# Shaping a minibinder for an anti-sigma factor antagonist

How can a small protein cover a nonpolar surface while also satisfying the polar groups in and around it? This site on an anti-sigma factor antagonist from Thermotogales poses that problem. Its helices present leucine, valine and methionine alongside serine, threonine and positively charged lysine and arginine. Burying hydrocarbon is generally favorable, but a polar group stripped of water needs a new partner.

Target sequence: MIGTSVKFEQIGSKLVCRINGDIDAYHSADVKKAIKDELEKTSAMTVILDMSQVPYVDSAGLGTMVALLKVARTLNKELVLASLRQNVKRVFEMTRLDKVFKITDTVEEV

Starting minibinder, 93 residues: SEELEEKIERQAEIIAAGEEIMRRLMRIYKKYDDDVDEEEIAEFFIAYVDGELYLGAIMDDGERYYVLVEDEEDIEEIEEIKEEFYELLKRVN

All structures and binding outcomes here are computed, reflecting predicted interface quality without any experimental support. Each design is made from and compared with the reference, meaning the best design so far. Edits are always to the binder.

## The binder's outer helices and chain end

What happens with Glu5 to Arg in the first helix and Phe85 to Trp in the third?

Result: The pair is predicted to diminish binding. In the reference, Glu5 forms a salt bridge with target Lys70, and Phe85 rests against target Ser59, Met94 and Thr95. The edited binder cannot be placed reliably. Charge repulsion or an oversized ring could be responsible, but the effects cannot be separated.

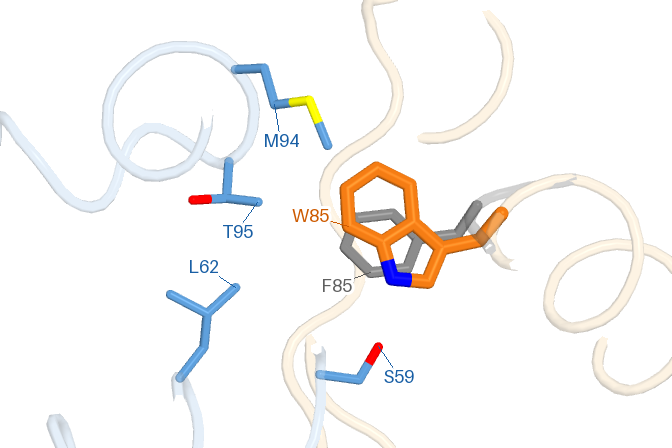
Phe85 to Trp, overlaid on the reference pose, with the old side chain gray, the new one orange, and target Ser59, Leu62, Met94 and Thr95 blue. The close-ups each come from a single predicted structure, whose polar contacts are dashed; some don't hold up in repeat predictions, and the text doesn't count them.

How does Tyr86 to Lys, in the third helix, fare?

Result: It is inferior by the score. Tyr86 only grazes target Ser59, yet the lysine design has no dependable binding position. So faint a contact does not explain the loss.

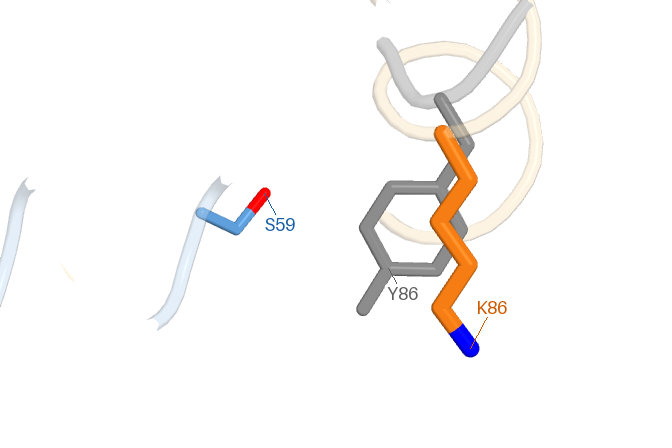
Tyr86 to Lys, overlaid on the reference pose, beside target Ser59.

What follows from Ala42 to Val in the first strand, together with Asn93 to Gln at the chain end?

Result: A predicted loss. Ala42 lightly brushes target Thr95, Arg96 and Val100, whereas Asn93 lies against target Tyr56 and hydrogen-bonds to target Asn87 and the Val57 backbone. The new design's placement is uncertain. Glutamine's extra carbon may misalign those bonds, though the valine could also contribute.

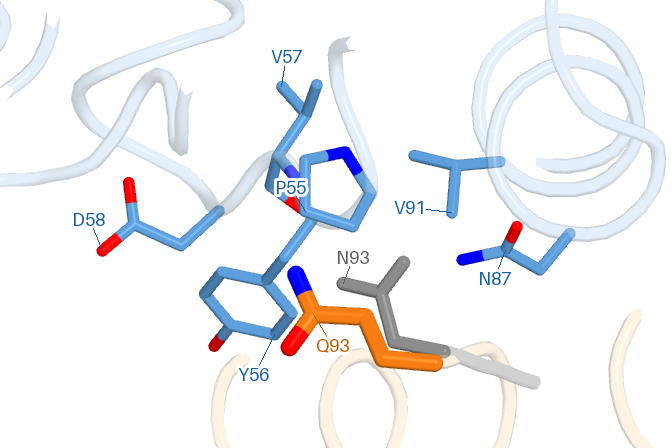
Asn93 to Gln, overlaid on the reference pose, near target Tyr56, Val57 and Asn87.

## The loop and strand facing target Thr95

What does Ile14 to Met do in the loop after the first helix?

Result: This edit is predicted to diminish binding. Ile14 hydrogen-bonds through its backbone to target Ser59 and nestles against target Leu62, Gly63 and Thr95. With methionine, no trustworthy complex emerges, suggesting that a long, flexible side chain fits poorly here.

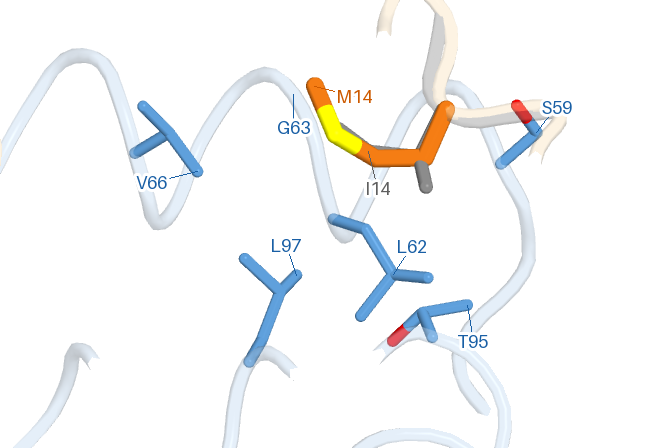
Ile14 to Met among target Ser59, Leu62, Gly63 and Thr95.

What about Ala17 to Ile, in the same loop?

Result: The design is inferior by the score. Ala17 sets its methyl group against target Met94, while the isoleucine design has no well-defined placement. There may be little room for more than alanine.

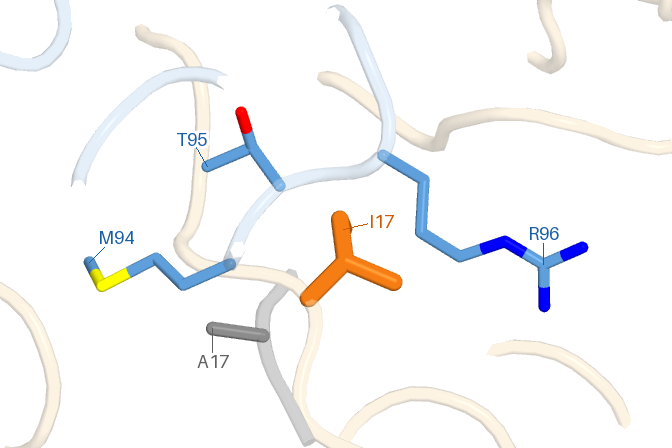
Ala17 to Ile, overlaid on the reference pose, near target Met94, Thr95 and Arg96.

How does the neighboring edit, Ala16 to Met, compare?

Result: It brings a predicted loss. Ala16 only skims target Met94 and Thr95, and methionine leaves the arrangement of the complex in doubt. Added bulk may keep the loop from settling against the target.

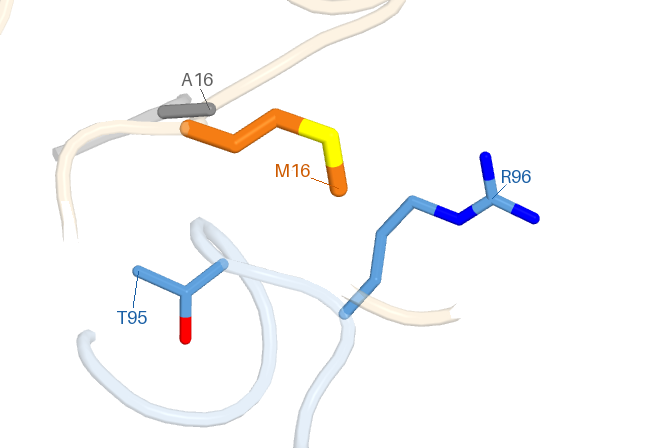
Ala16 to Met beside target Thr95 and Arg96.

What is the effect of Ile14 to Val in this loop?

Result: A large predicted gain, and this design becomes the reference. Valine keeps the backbone hydrogen bonds to target Ser59 and the packing with target Leu62 and Thr95, but drops the contact with target Gly63. It shares isoleucine's branching next to the backbone and is one carbon smaller, so it may relieve crowding while preserving the loop's shape.

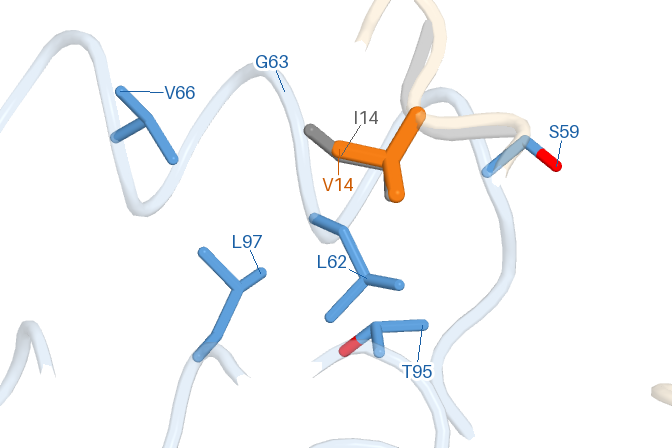
Ile14 to Val among target Ser59, Leu62, Gly63 and Thr95.

With Val14 in place, how does the loop respond to Ala16 to Tyr?

Result: The edit is predicted to diminish binding sharply. Alanine's glancing contact with target Met94 and Thr95 gives way to a complex that cannot be modelled with confidence. As with methionine, size is a likely cause.

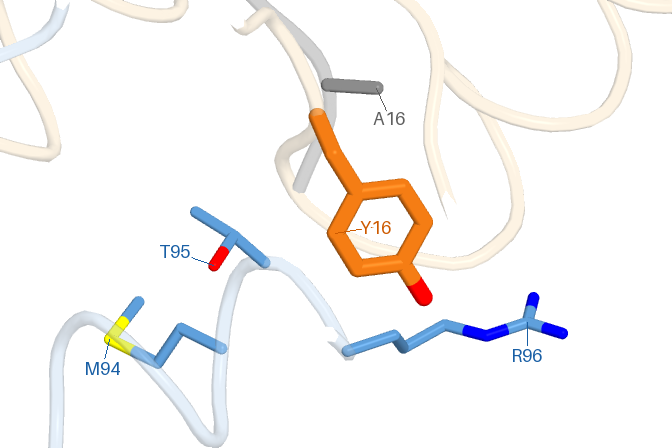
Ala16 to Tyr near target Met94, Thr95 and Arg96.

What comes of Glu43 to Ser, in the first strand?

Result: The design is far superior by the score and becomes the reference. Glu43 lies against target Thr95 and Leu97, whereas serine hydrogen-bonds to the Thr95 backbone. Binder Val14 and Ile58 now reach target Leu97, and binder Glu13 gains a hydrogen bond to target Ser59. Val14 keeps only its backbone-to-backbone bond with Ser59, and binder Val92 leaves target Met94. Removing a charge from beside a leucine plausibly lets the nonpolar surfaces close together.

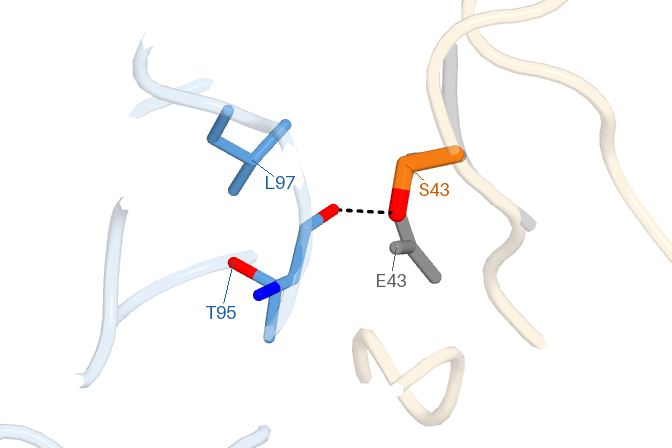
Glu43 to Ser beside target Thr95 and Leu97.

## The loop and its flanking helices

What does Arg10 to Asp do in the first helix?

Result: Predicted binding is about the same, and the reference stays. Arg10 has no lasting target partner, while aspartate forms a salt bridge with target Lys32. The attraction may only repay the cost of drawing both charges away from water.

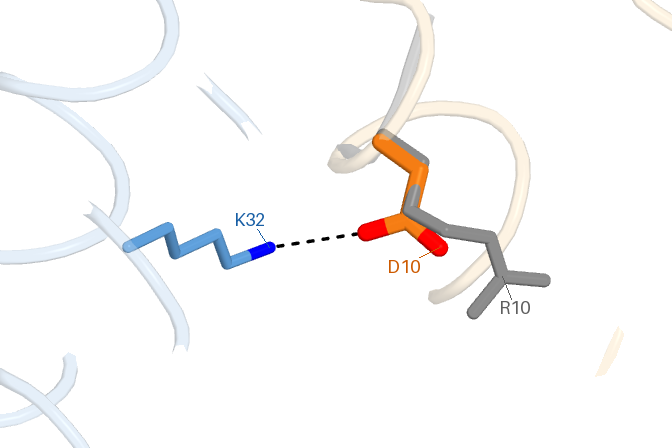
Arg10 to Asp beside target Lys32.

How does Val14 to Leu fare in the loop?

Result: A large predicted loss. Leucine still meets target Leu62 and Leu97, but loses target Thr95 and the backbone hydrogen bond to target Ser59. Binder Glu13 also loses its hydrogen bond to Ser59, binder Phe85 its packing there, and binder Ile58 its contact with Leu97. Larger and branched farther out, leucine probably displaces the loop.

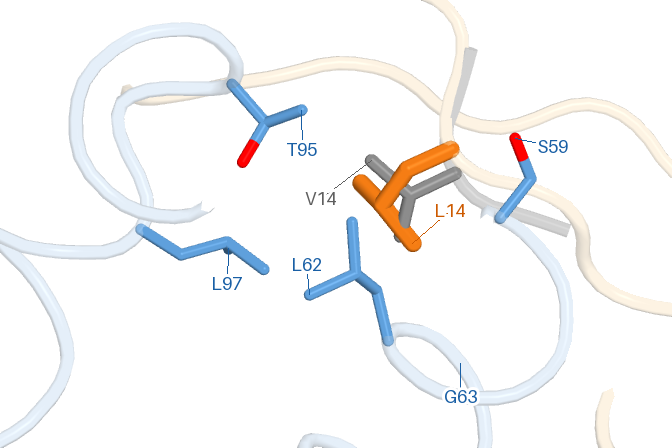
Val14 to Leu among target Ser59, Leu62, Thr95 and Leu97.

What happens with Gln11 to Asn, in the first helix?

Result: The design is roughly level by the score and is not kept. Neither amide makes a persistent target contact, so the shortening probably matters little to the interface.

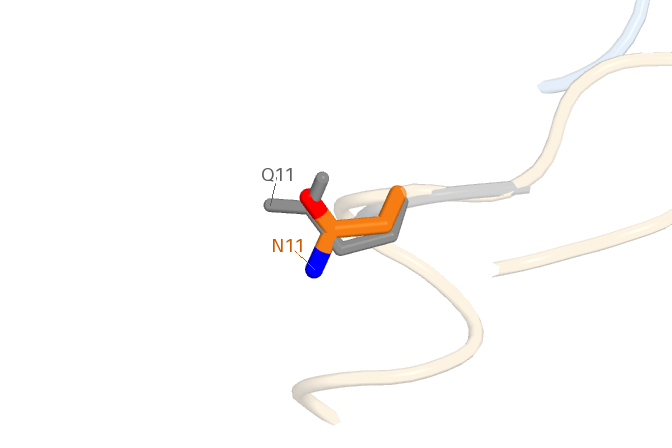
Gln11 to Asn, with no target residue close enough to draw.

What follows from Met22 to Glu, in the second helix?

Result: It is predicted to diminish binding. Both side chains lie against target Arg96, and glutamate adds a salt bridge to it. The contacts alone do not explain the loss, though partly burying a carboxylate may cost more than the bridge returns.

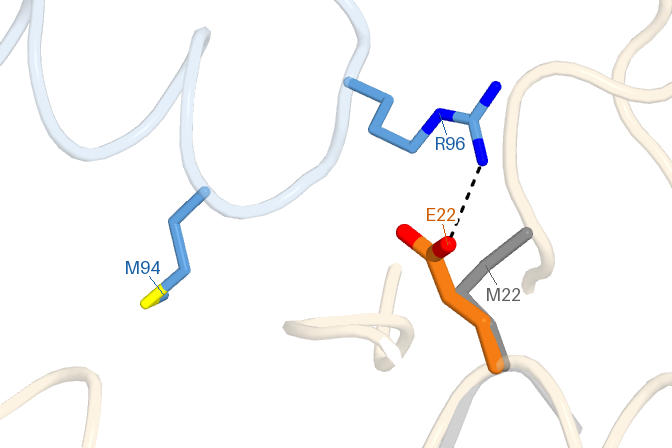
Met22 to Glu near target Met94 and Arg96.

## The target's positive charges and nonpolar patch

What do Ala16 to Gly in the loop and Arg64 to Leu in the third strand do together?

Result: They are predicted to boost binding, and both enter the reference. Glycine, like alanine, scarcely meets target Met94 and Thr95. Leucine keeps arginine's packing with target Val66 while removing a positive charge near target Lys70. Binder Glu9, Ala17 and Val92 gain packing with target Lys70, Thr95 and Met94, respectively. Less repulsion, a closer-fitting loop or both could account for the gain.

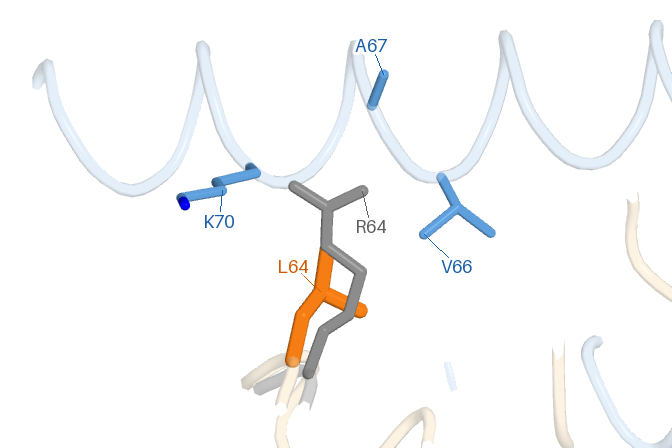
Arg64 to Leu near target Val66, Ala67 and Lys70.

How do Glu9 to Gln in the first helix and Leu64 to Phe in the third strand compare?

Result: There is no clear predicted change, so neither is kept. Position 9 trades its salt bridge and packing with target Lys70 for contact with target Ala67, and position 64 shifts from target Val66 to Lys70. Binder Ala17 loses its packing with target Thr95. Binder Glu63 now pairs with Lys70, perhaps compensating.

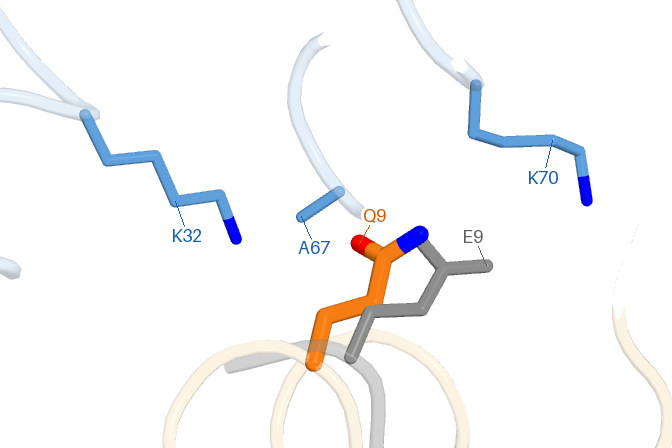
Glu9 to Gln near target Lys32, Ala67 and Lys70.

What about Glu9 to Tyr in the first helix with Leu89 to Met in the third?

Result: The design about matches the reference, which stays. Tyrosine rests against target Lys70, but the salt bridges from binder positions 5 and 9 disappear. Methionine keeps leucine's contacts with target Asp58 and Val91 and adds target Met94. These effects may cancel, or each may be small.

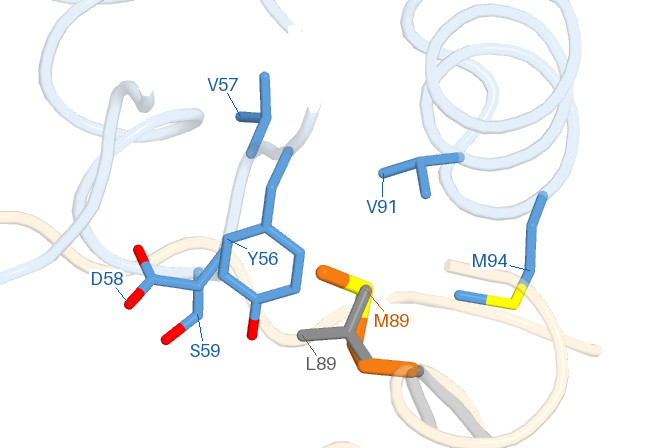
Leu89 to Met near target Asp58, Val91 and Met94.

How does the loop respond to Val14 to Ile combined with Ala17 to Phe?

Result: The pair is inferior by the score. Isoleucine keeps valine's contacts and again meets target Gly63, while phenylalanine only brushes target Met94 and Thr95, where alanine sits snugly. Binder Ile58, Phe85 and Val92 lose packing with target Leu97, Met94 and Val91, respectively. Either enlargement could be wedging the surfaces apart.

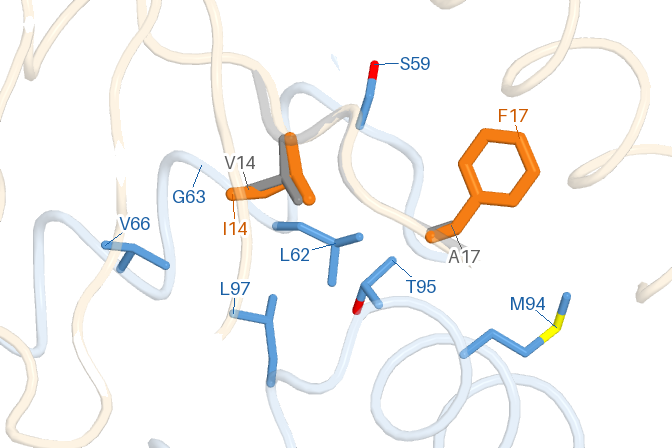
Val14 to Ile and Ala17 to Phe near target Ser59, Gly63, Met94 and Thr95.

What does Glu9 to Tyr do alone in the first helix?

Result: Predicted binding is essentially unchanged, and Glu9 stays. Tyrosine makes only marginal contact with target Lys32, Ala67 and Lys70. That last lysine loses its salt bridges to binder positions 5 and 9 but gains one to binder Glu63, suggesting that its acidic partners can substitute for one another.

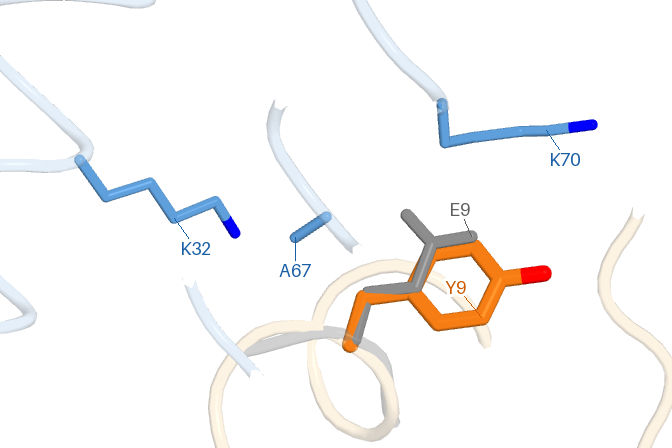
Glu9 to Tyr near target Lys32, Ala67 and Lys70.

What is the effect of Glu63 to Gln, in the third strand?

Result: The design is comparable by the score, and the reference stands. Glutamate's salt bridge with target Arg73 is lost, and glutamine finds no stable partner. That bridge appears to contribute little.

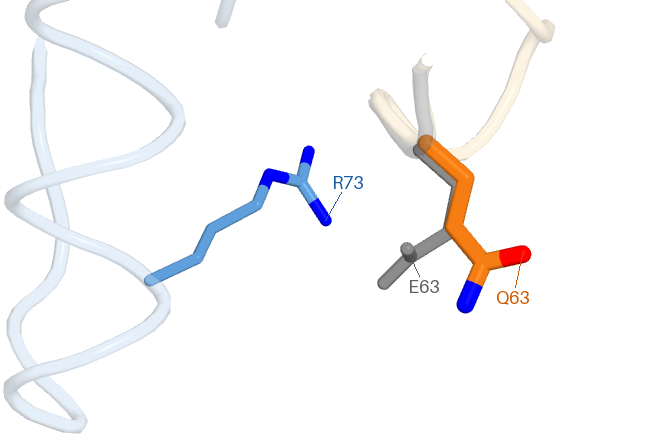
Glu63 to Gln beside target Arg73.

## The whole interface

The best design carries Ile14 to Val, Ala16 to Gly, Glu43 to Ser and Arg64 to Leu. It is far superior to the start by the score, and its interface is predicted with confidence.

Final sequence: SEELEEKIERQAEVIGAGEEIMRRLMRIYKKYDDDVDEEEIASFFIAYVDGELYLGAIMDDGELYYVLVEDEEDIEEIEEIKEEFYELLKRVN

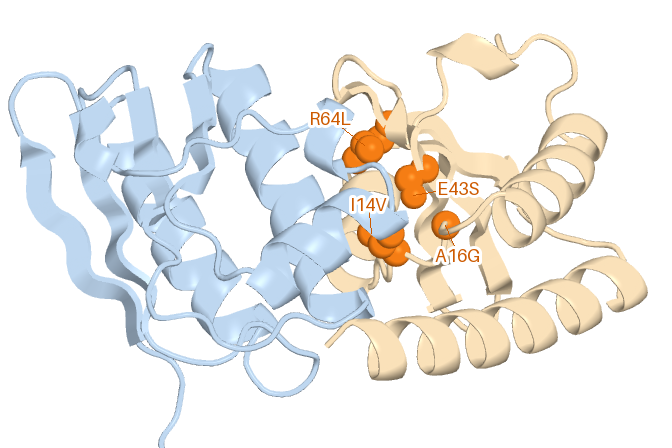
The final complex, with the target pale blue, the binder pale orange, and side chains that differ from the start as orange spheres.

The predictions favor a compact binder loop against target Ser59, Leu62 and Thr95. Position 14 does best with valine, its backbone bonded to Ser59, while positions 16 and 17 favor very small residues, here glycine and alanine. At position 43, a small, neutral serine that bonds to the target backbone is strongly preferred over glutamate.

Around this center, the favored design keeps nonpolar packing: binder Ile58 and Leu64 on target Val66, binder Met22 on target Arg96, and binder Phe85, Leu88, Leu89 and Val92 across target Val91 and Met94. Binder Asn93 adds hydrogen bonds at the chain end. The support for Gly16, Leu64, Phe85 and Asn93 comes from their contacts and from paired edits, so their individual importance is uncertain.

The predictions argue against enlarging the loop's side chains, replacing binder Met22 with glutamate or Tyr86 with lysine, and possibly placing positive charge near target Lys70. Salt bridges at binder positions 9, 10 and 63 come and go with little predicted effect. On this target, close fit and backbone hydrogen bonding appear to matter more than extra charge pairs.